The starting design is a 94-residue minibinder that finds no well-defined position against its target, the protein-lysine myristoyltransferase RtxC from Kingella kingae. All structures and outcomes here are computed predictions, not laboratory measurements.

Target sequence: MDKFSELGSIAWLWTNSELHQNWPLSLFSTNVIPAIETQQYVLLVRDGMPIAYCSWARLNLETEVKYINDVTSLKLEDWQSGDRYWFIDWIAPFGDSYLLTKHMRKLFSDGLFRAIRVDAGSPNGKISEFYGRNVDAKLAMQSFEQYQKELMNALSQQDNFIISTSK

Starting binder: MDLGGADGNLAEFEDKSDKIMLIWMLIYDILDNEGKEIILDKIEKMSNKQLKKAIEKIRDYGIGKIGNNNWFKYLQSMSAEELFKVLEEKIDEV

Each candidate alters the running best and is ranked against it. Changes always refer to binder residues.

## Candidate 1: Y28D

How does Y28D compare with the starting design in predicted affinity?

Prediction: It outperforms the start. With aspartate replacing tyrosine in helix 1, the binder takes up a defined pose. D28 lies near the target's E129, another negative charge, so its contacts don't explain the gain. Y28D is carried forward as the running best.

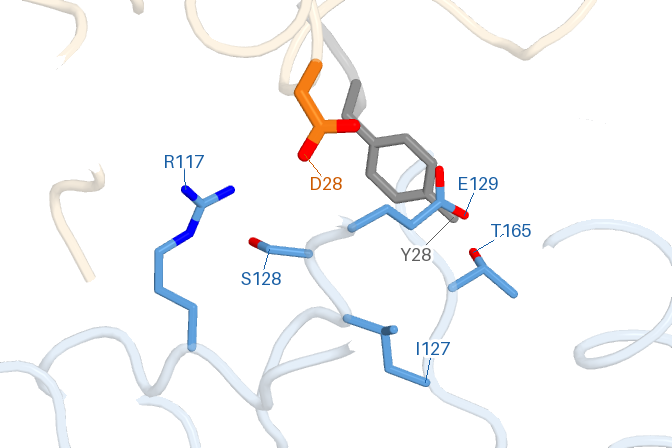
Y28D near target R117, S128 and E129, with the old side chain gray, the new one orange and target residues blue. Each close-up shows one of several predicted models, with close polar atoms joined by dashes; only those that persist from model to model count as bonds in the text.

## Candidate 2: F13G and D29W

Which direction does modelled binding move with F13G and D29W?

Prediction: Downward. In the running best, loop residue F13 rests against target Y98, and D29 in helix 1 forms a salt bridge with target R117. With both the ring and the charge removed, the pose becomes uncertain. Either loss could be responsible, and neither change is kept.

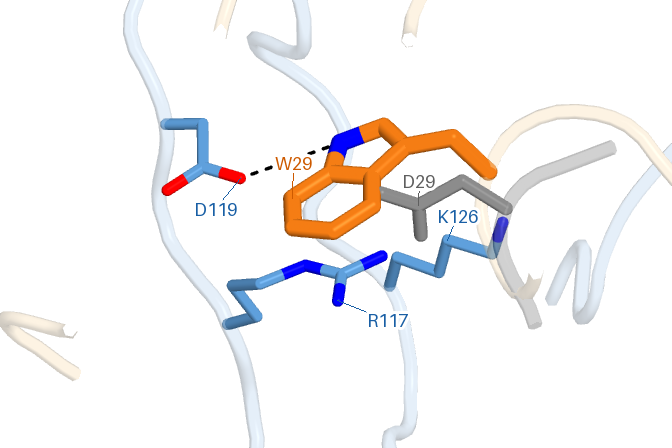
D29W with target R117, D119 and K126.

## Candidate 3: S17Q and D18E

Is predicted binding gained or reduced with S17Q and D18E?

Prediction: Reduced. Both original helix 1 residues hold target R105, S17 through hydrogen bonds and D18 through a salt bridge. The replacements are still polar but longer, and the binder no longer docks reliably, suggesting that reach matters at one or both positions. The pair is dropped.

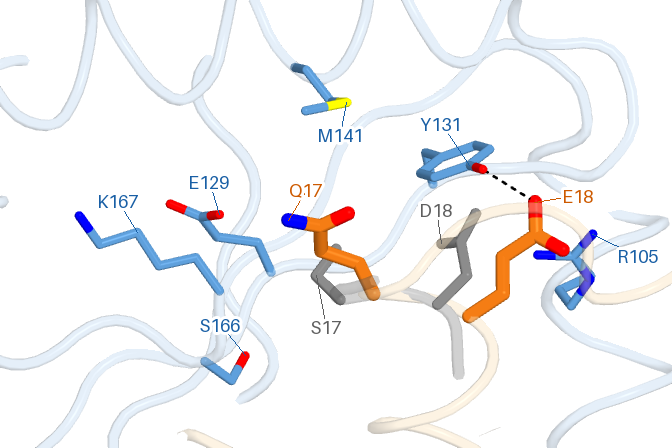
S17Q and D18E with target R105, E129 and Y131, the old binder overlaid on the new pose.

## Candidate 4: M1Y

Would the binder be expected to bind better or worse after M1Y?

Prediction: Worse. M1, in the opening loop, nestles against F87, W90 and A115 on the target's strands. Tyrosine leaves the binder without a clear placement, perhaps because a rigid ring fits this hydrophobic patch less easily than flexible methionine. M1 stays.

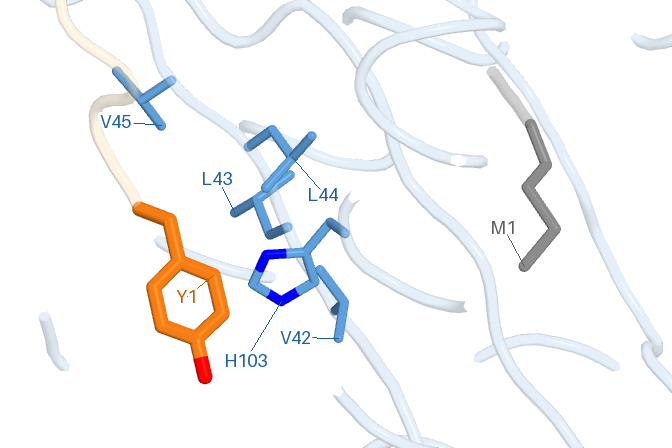
M1Y with target V42, L44 and H103, the old binder overlaid on the new pose.

## Candidate 5: A80E

Would A80E help or hurt the modelled interaction?

Prediction: Neither, really. Position 80 in helix 5 makes no lasting contact with the target as alanine or glutamate, which probably explains its tolerance. Some contacts shift elsewhere, including around binder M1 and L3, with no net benefit. The change is not kept.

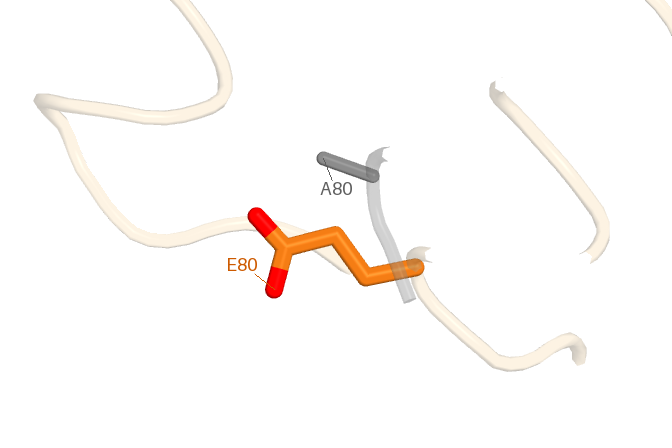
A80E with the old binder overlaid on the new pose and no target residue near enough to draw.

## Candidate 6: E12W and K36Q

How does the E12W and K36Q variant compare with the running best in predicted affinity?

Prediction: It matches it closely. Beforehand, loop residue E12 lies against target Y98, and K36 in helix 2 pairs with target E129. Afterward the binder sits differently: W12 meets a patch including target W23, L27 and I88, while Q36 hydrogen-bonds to target K102. The tie therefore says little about either change at the original site, and neither is retained.

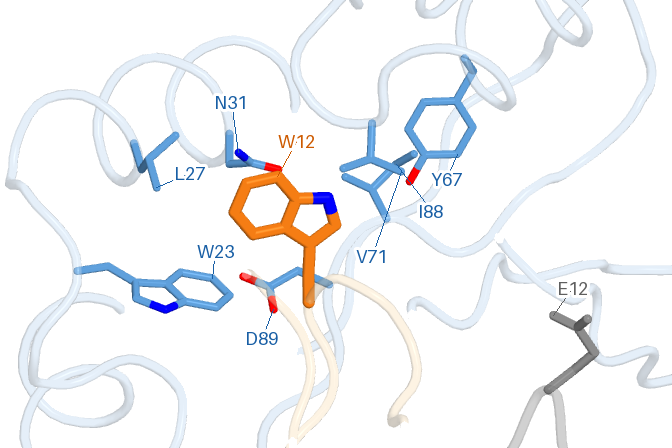
E12W with target W23, L27 and I88, the old binder overlaid on the new pose.

## Candidate 7: G4Q

Which way does computed binding move with G4Q?

Prediction: Downward. The backbone of binder G4 hydrogen-bonds to target S97, and with glutamine no dependable pose emerges. Glycine permits backbone angles that other residues disfavor, which this loop may need. G4 stays.

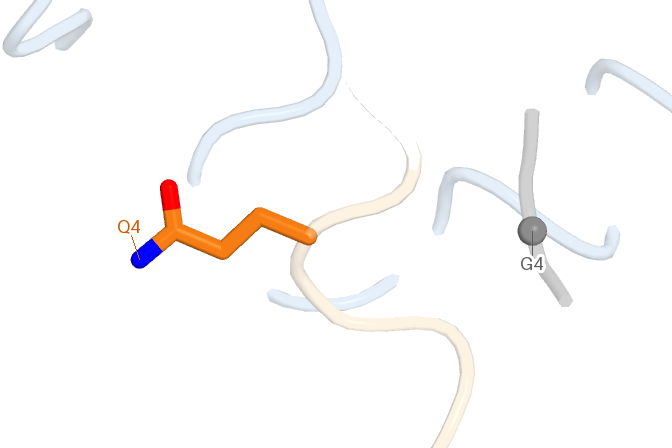
G4Q with the old binder overlaid on the new pose and no target residue within drawing range.

## Candidate 8: E44W

Is modelled binding gained or reduced with E44W?

Prediction: Reduced. E44 in helix 2 sits near target D136, so removing its negative charge might seem helpful. Yet tryptophan leaves the pose unresolved. A bulky ring may suit this polar spot poorly, though the contacts don't establish that. The change is dropped.

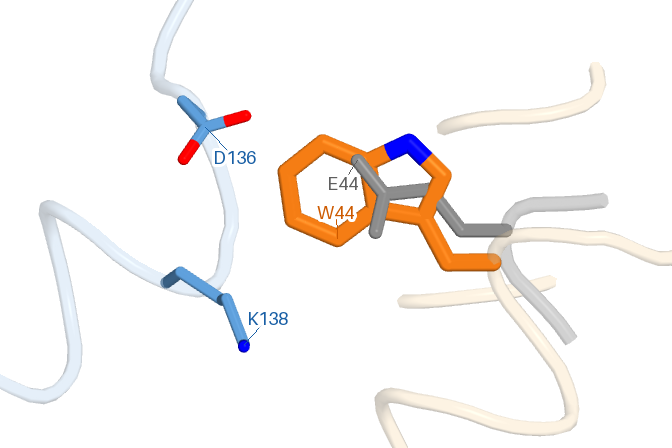
E44W with target D136 and K138.

## Candidate 9: M21F

Should the binder be expected to bind better or worse after M21F?

Prediction: Far better. M21 in helix 1 touches target R105, F130 and Y131. Phenylalanine keeps those partners and also reaches target T101, while binder W24 gains contact with target A137. The broad, rigid ring plausibly fills this partly aromatic site more completely. M21F joins Y28D in the running best.

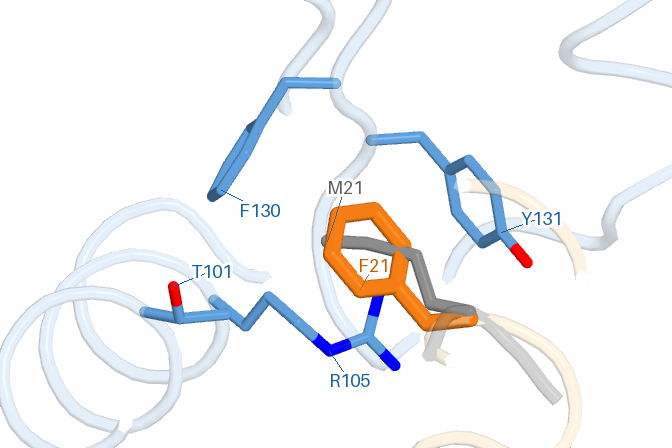
M21F with target T101, R105, F130 and Y131.

## Candidate 10: S17D

Would S17D help or hurt the predicted interaction?

Prediction: Neither. In helix 1, serine's hydrogen bonds to target R105 and the backbone of R133 give way to salt bridges with both arginines. Aspartate suits these positive neighbors, but it seems only to trade one useful set of polar contacts for another. S17 stays.

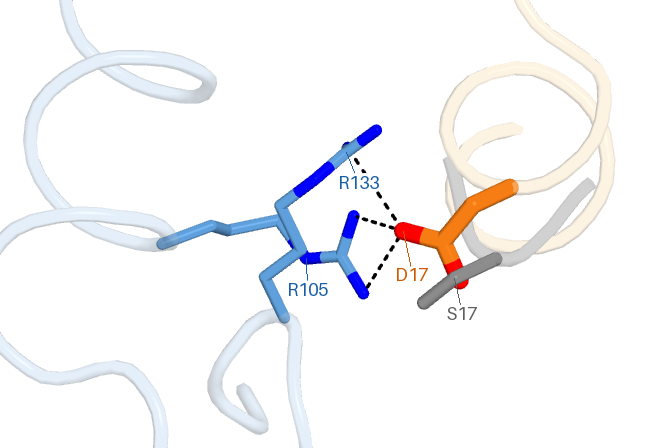
S17D with target R105 and R133.

## Candidate 11: M1W and E44W

How does predicted affinity with M1W and E44W compare with the running best?

Prediction: It falls short. In the opening loop, W1 keeps methionine's contacts with target F87 and W90 and adds A115 and R117. In helix 2, W44 leans on target D136, whereas E44 touched K138, and binder E37 and L40 lose contact with target M141 and A137, respectively. E44W already fares worse alone, so M1W cannot be singled out. Both are dropped.

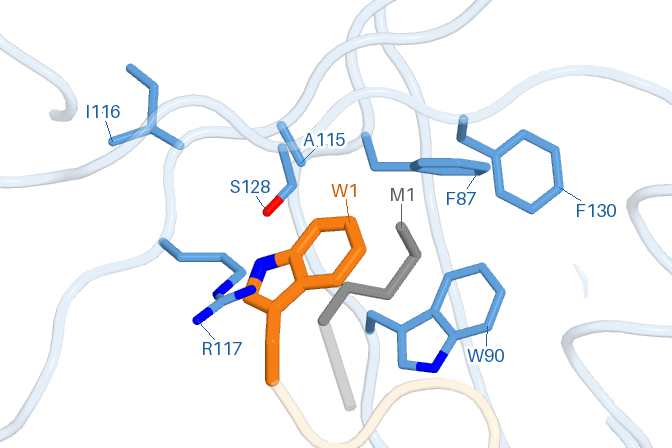
M1W with target F87, W90, A115 and R117.

## Candidate 12: W24L

Which direction does predicted binding take with W24L?

Prediction: It stays about flat. W24 in helix 1 hydrogen-bonds to the backbone of target E129 and spreads across Y131, A137, A140, M141 and F144. Leucine keeps only Y131. The contacts don't explain why so large a loss costs so little. The running best is unchanged.

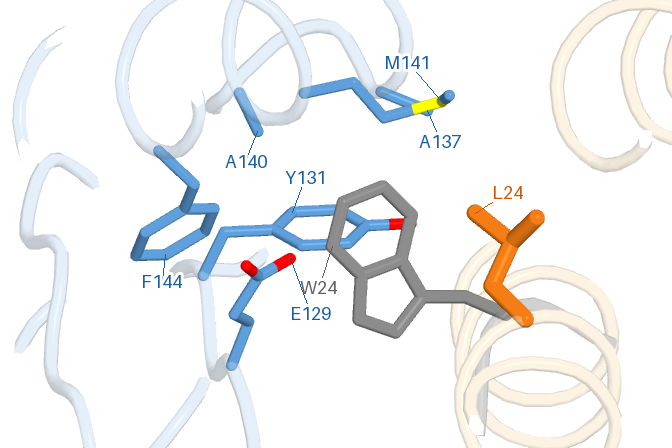
W24L with target E129, Y131, M141 and F144.

## Candidate 13: E12I and D28K

Is computed binding gained or reduced with E12I and D28K?

Prediction: Reduced. In the loop, I12 lies against target Y98, L99 and K102 but gives up glutamate's salt bridge to K102. In helix 1, K28 hydrogen-bonds to target S128, but swaps a like-charge encounter with E129 for one with R117. Binder W24 also loses contacts. Either change could be the cause, and neither is kept.

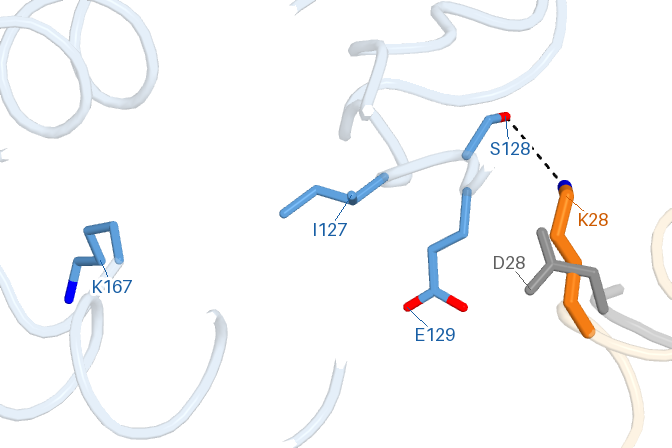
D28K with target I127, S128, E129 and K167.

## Candidate 14: G8I and W24Y

Would modelled binding be better or worse after G8I and W24Y?

Prediction: Slightly better. Loop residue G8 has no consistent partner, and I8 only grazes target Y98. In helix 1, Y24 covers less than tryptophan but hydrogen-bonds to target E129 and still meets Y131 and M141. Binder D28 and D29 gain hydrogen bonds to target E129 and K126, respectively, while binder N33 loses its bond to target E145. Neither change can take the credit alone, and both are carried forward.

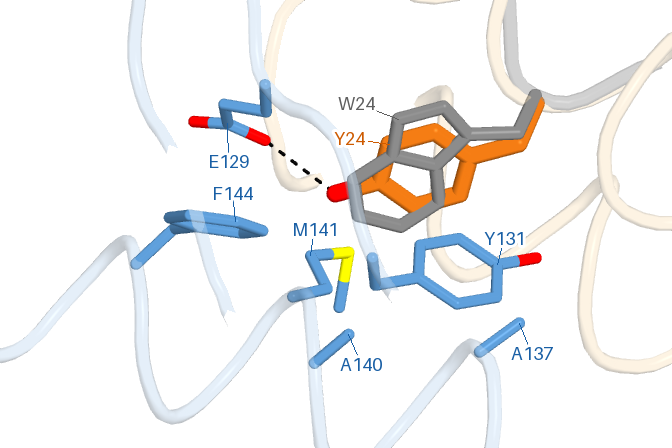
W24Y with target E129, Y131 and M141.

## What this target wants

The overall best combines G8I, M21F, W24Y and Y28D. It ranks far above the start, and its interface is predicted with moderate confidence.

Final binder: MDLGGADINLAEFEDKSDKIFLIYMLIDDILDNEGKEIILDKIEKMSNKQLKKAIEKIRDYGIGKIGNNNWFKYLQSMSAEELFKVLEEKIDEV

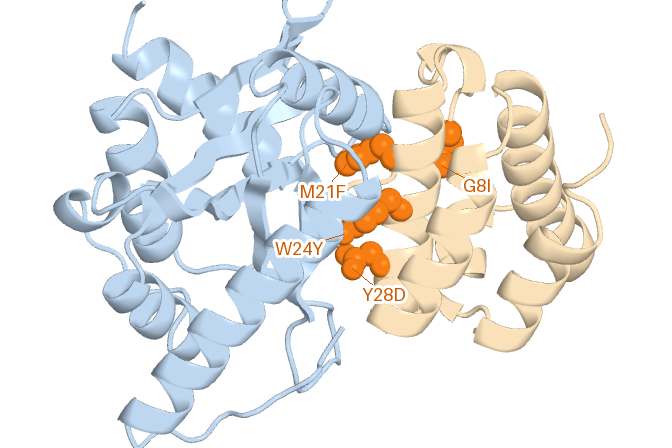
The final complex, with the target pale blue, the binder pale orange and side chains that differ from the start as orange spheres.

The predictions favor an interface built around binder helix 1, above all phenylalanine at position 21 against target T101, R105, F130 and Y131. Position 24 is more forgiving, accepting tryptophan, leucine or, alongside G8I, tyrosine. Aspartate is preferred to tyrosine at 28, for reasons that remain unclear.

Around this center, the favored design pairs opposite charges. Binder E12, D15, D18, D29 and D41 meet target K102, R133, R105, R117 and K138, respectively, and binder K36 meets target E129. A short polar residue, serine or aspartate, suits position 17. In the opening loop, the predictions favor methionine at 1 against target F87 and W90 and glycine at 4, with F13 retained against target Y98.

They disfavor tyrosine at 1, glutamine at 4 and tryptophan at 44. They also disfavor the paired changes that disturb salt bridges at 12, 18 or 29, although no single bridge is shown to be essential. Extra contacts alone are a poor guide: the predictions appear to reward side chains that fit their site while leaving the surrounding polar network intact.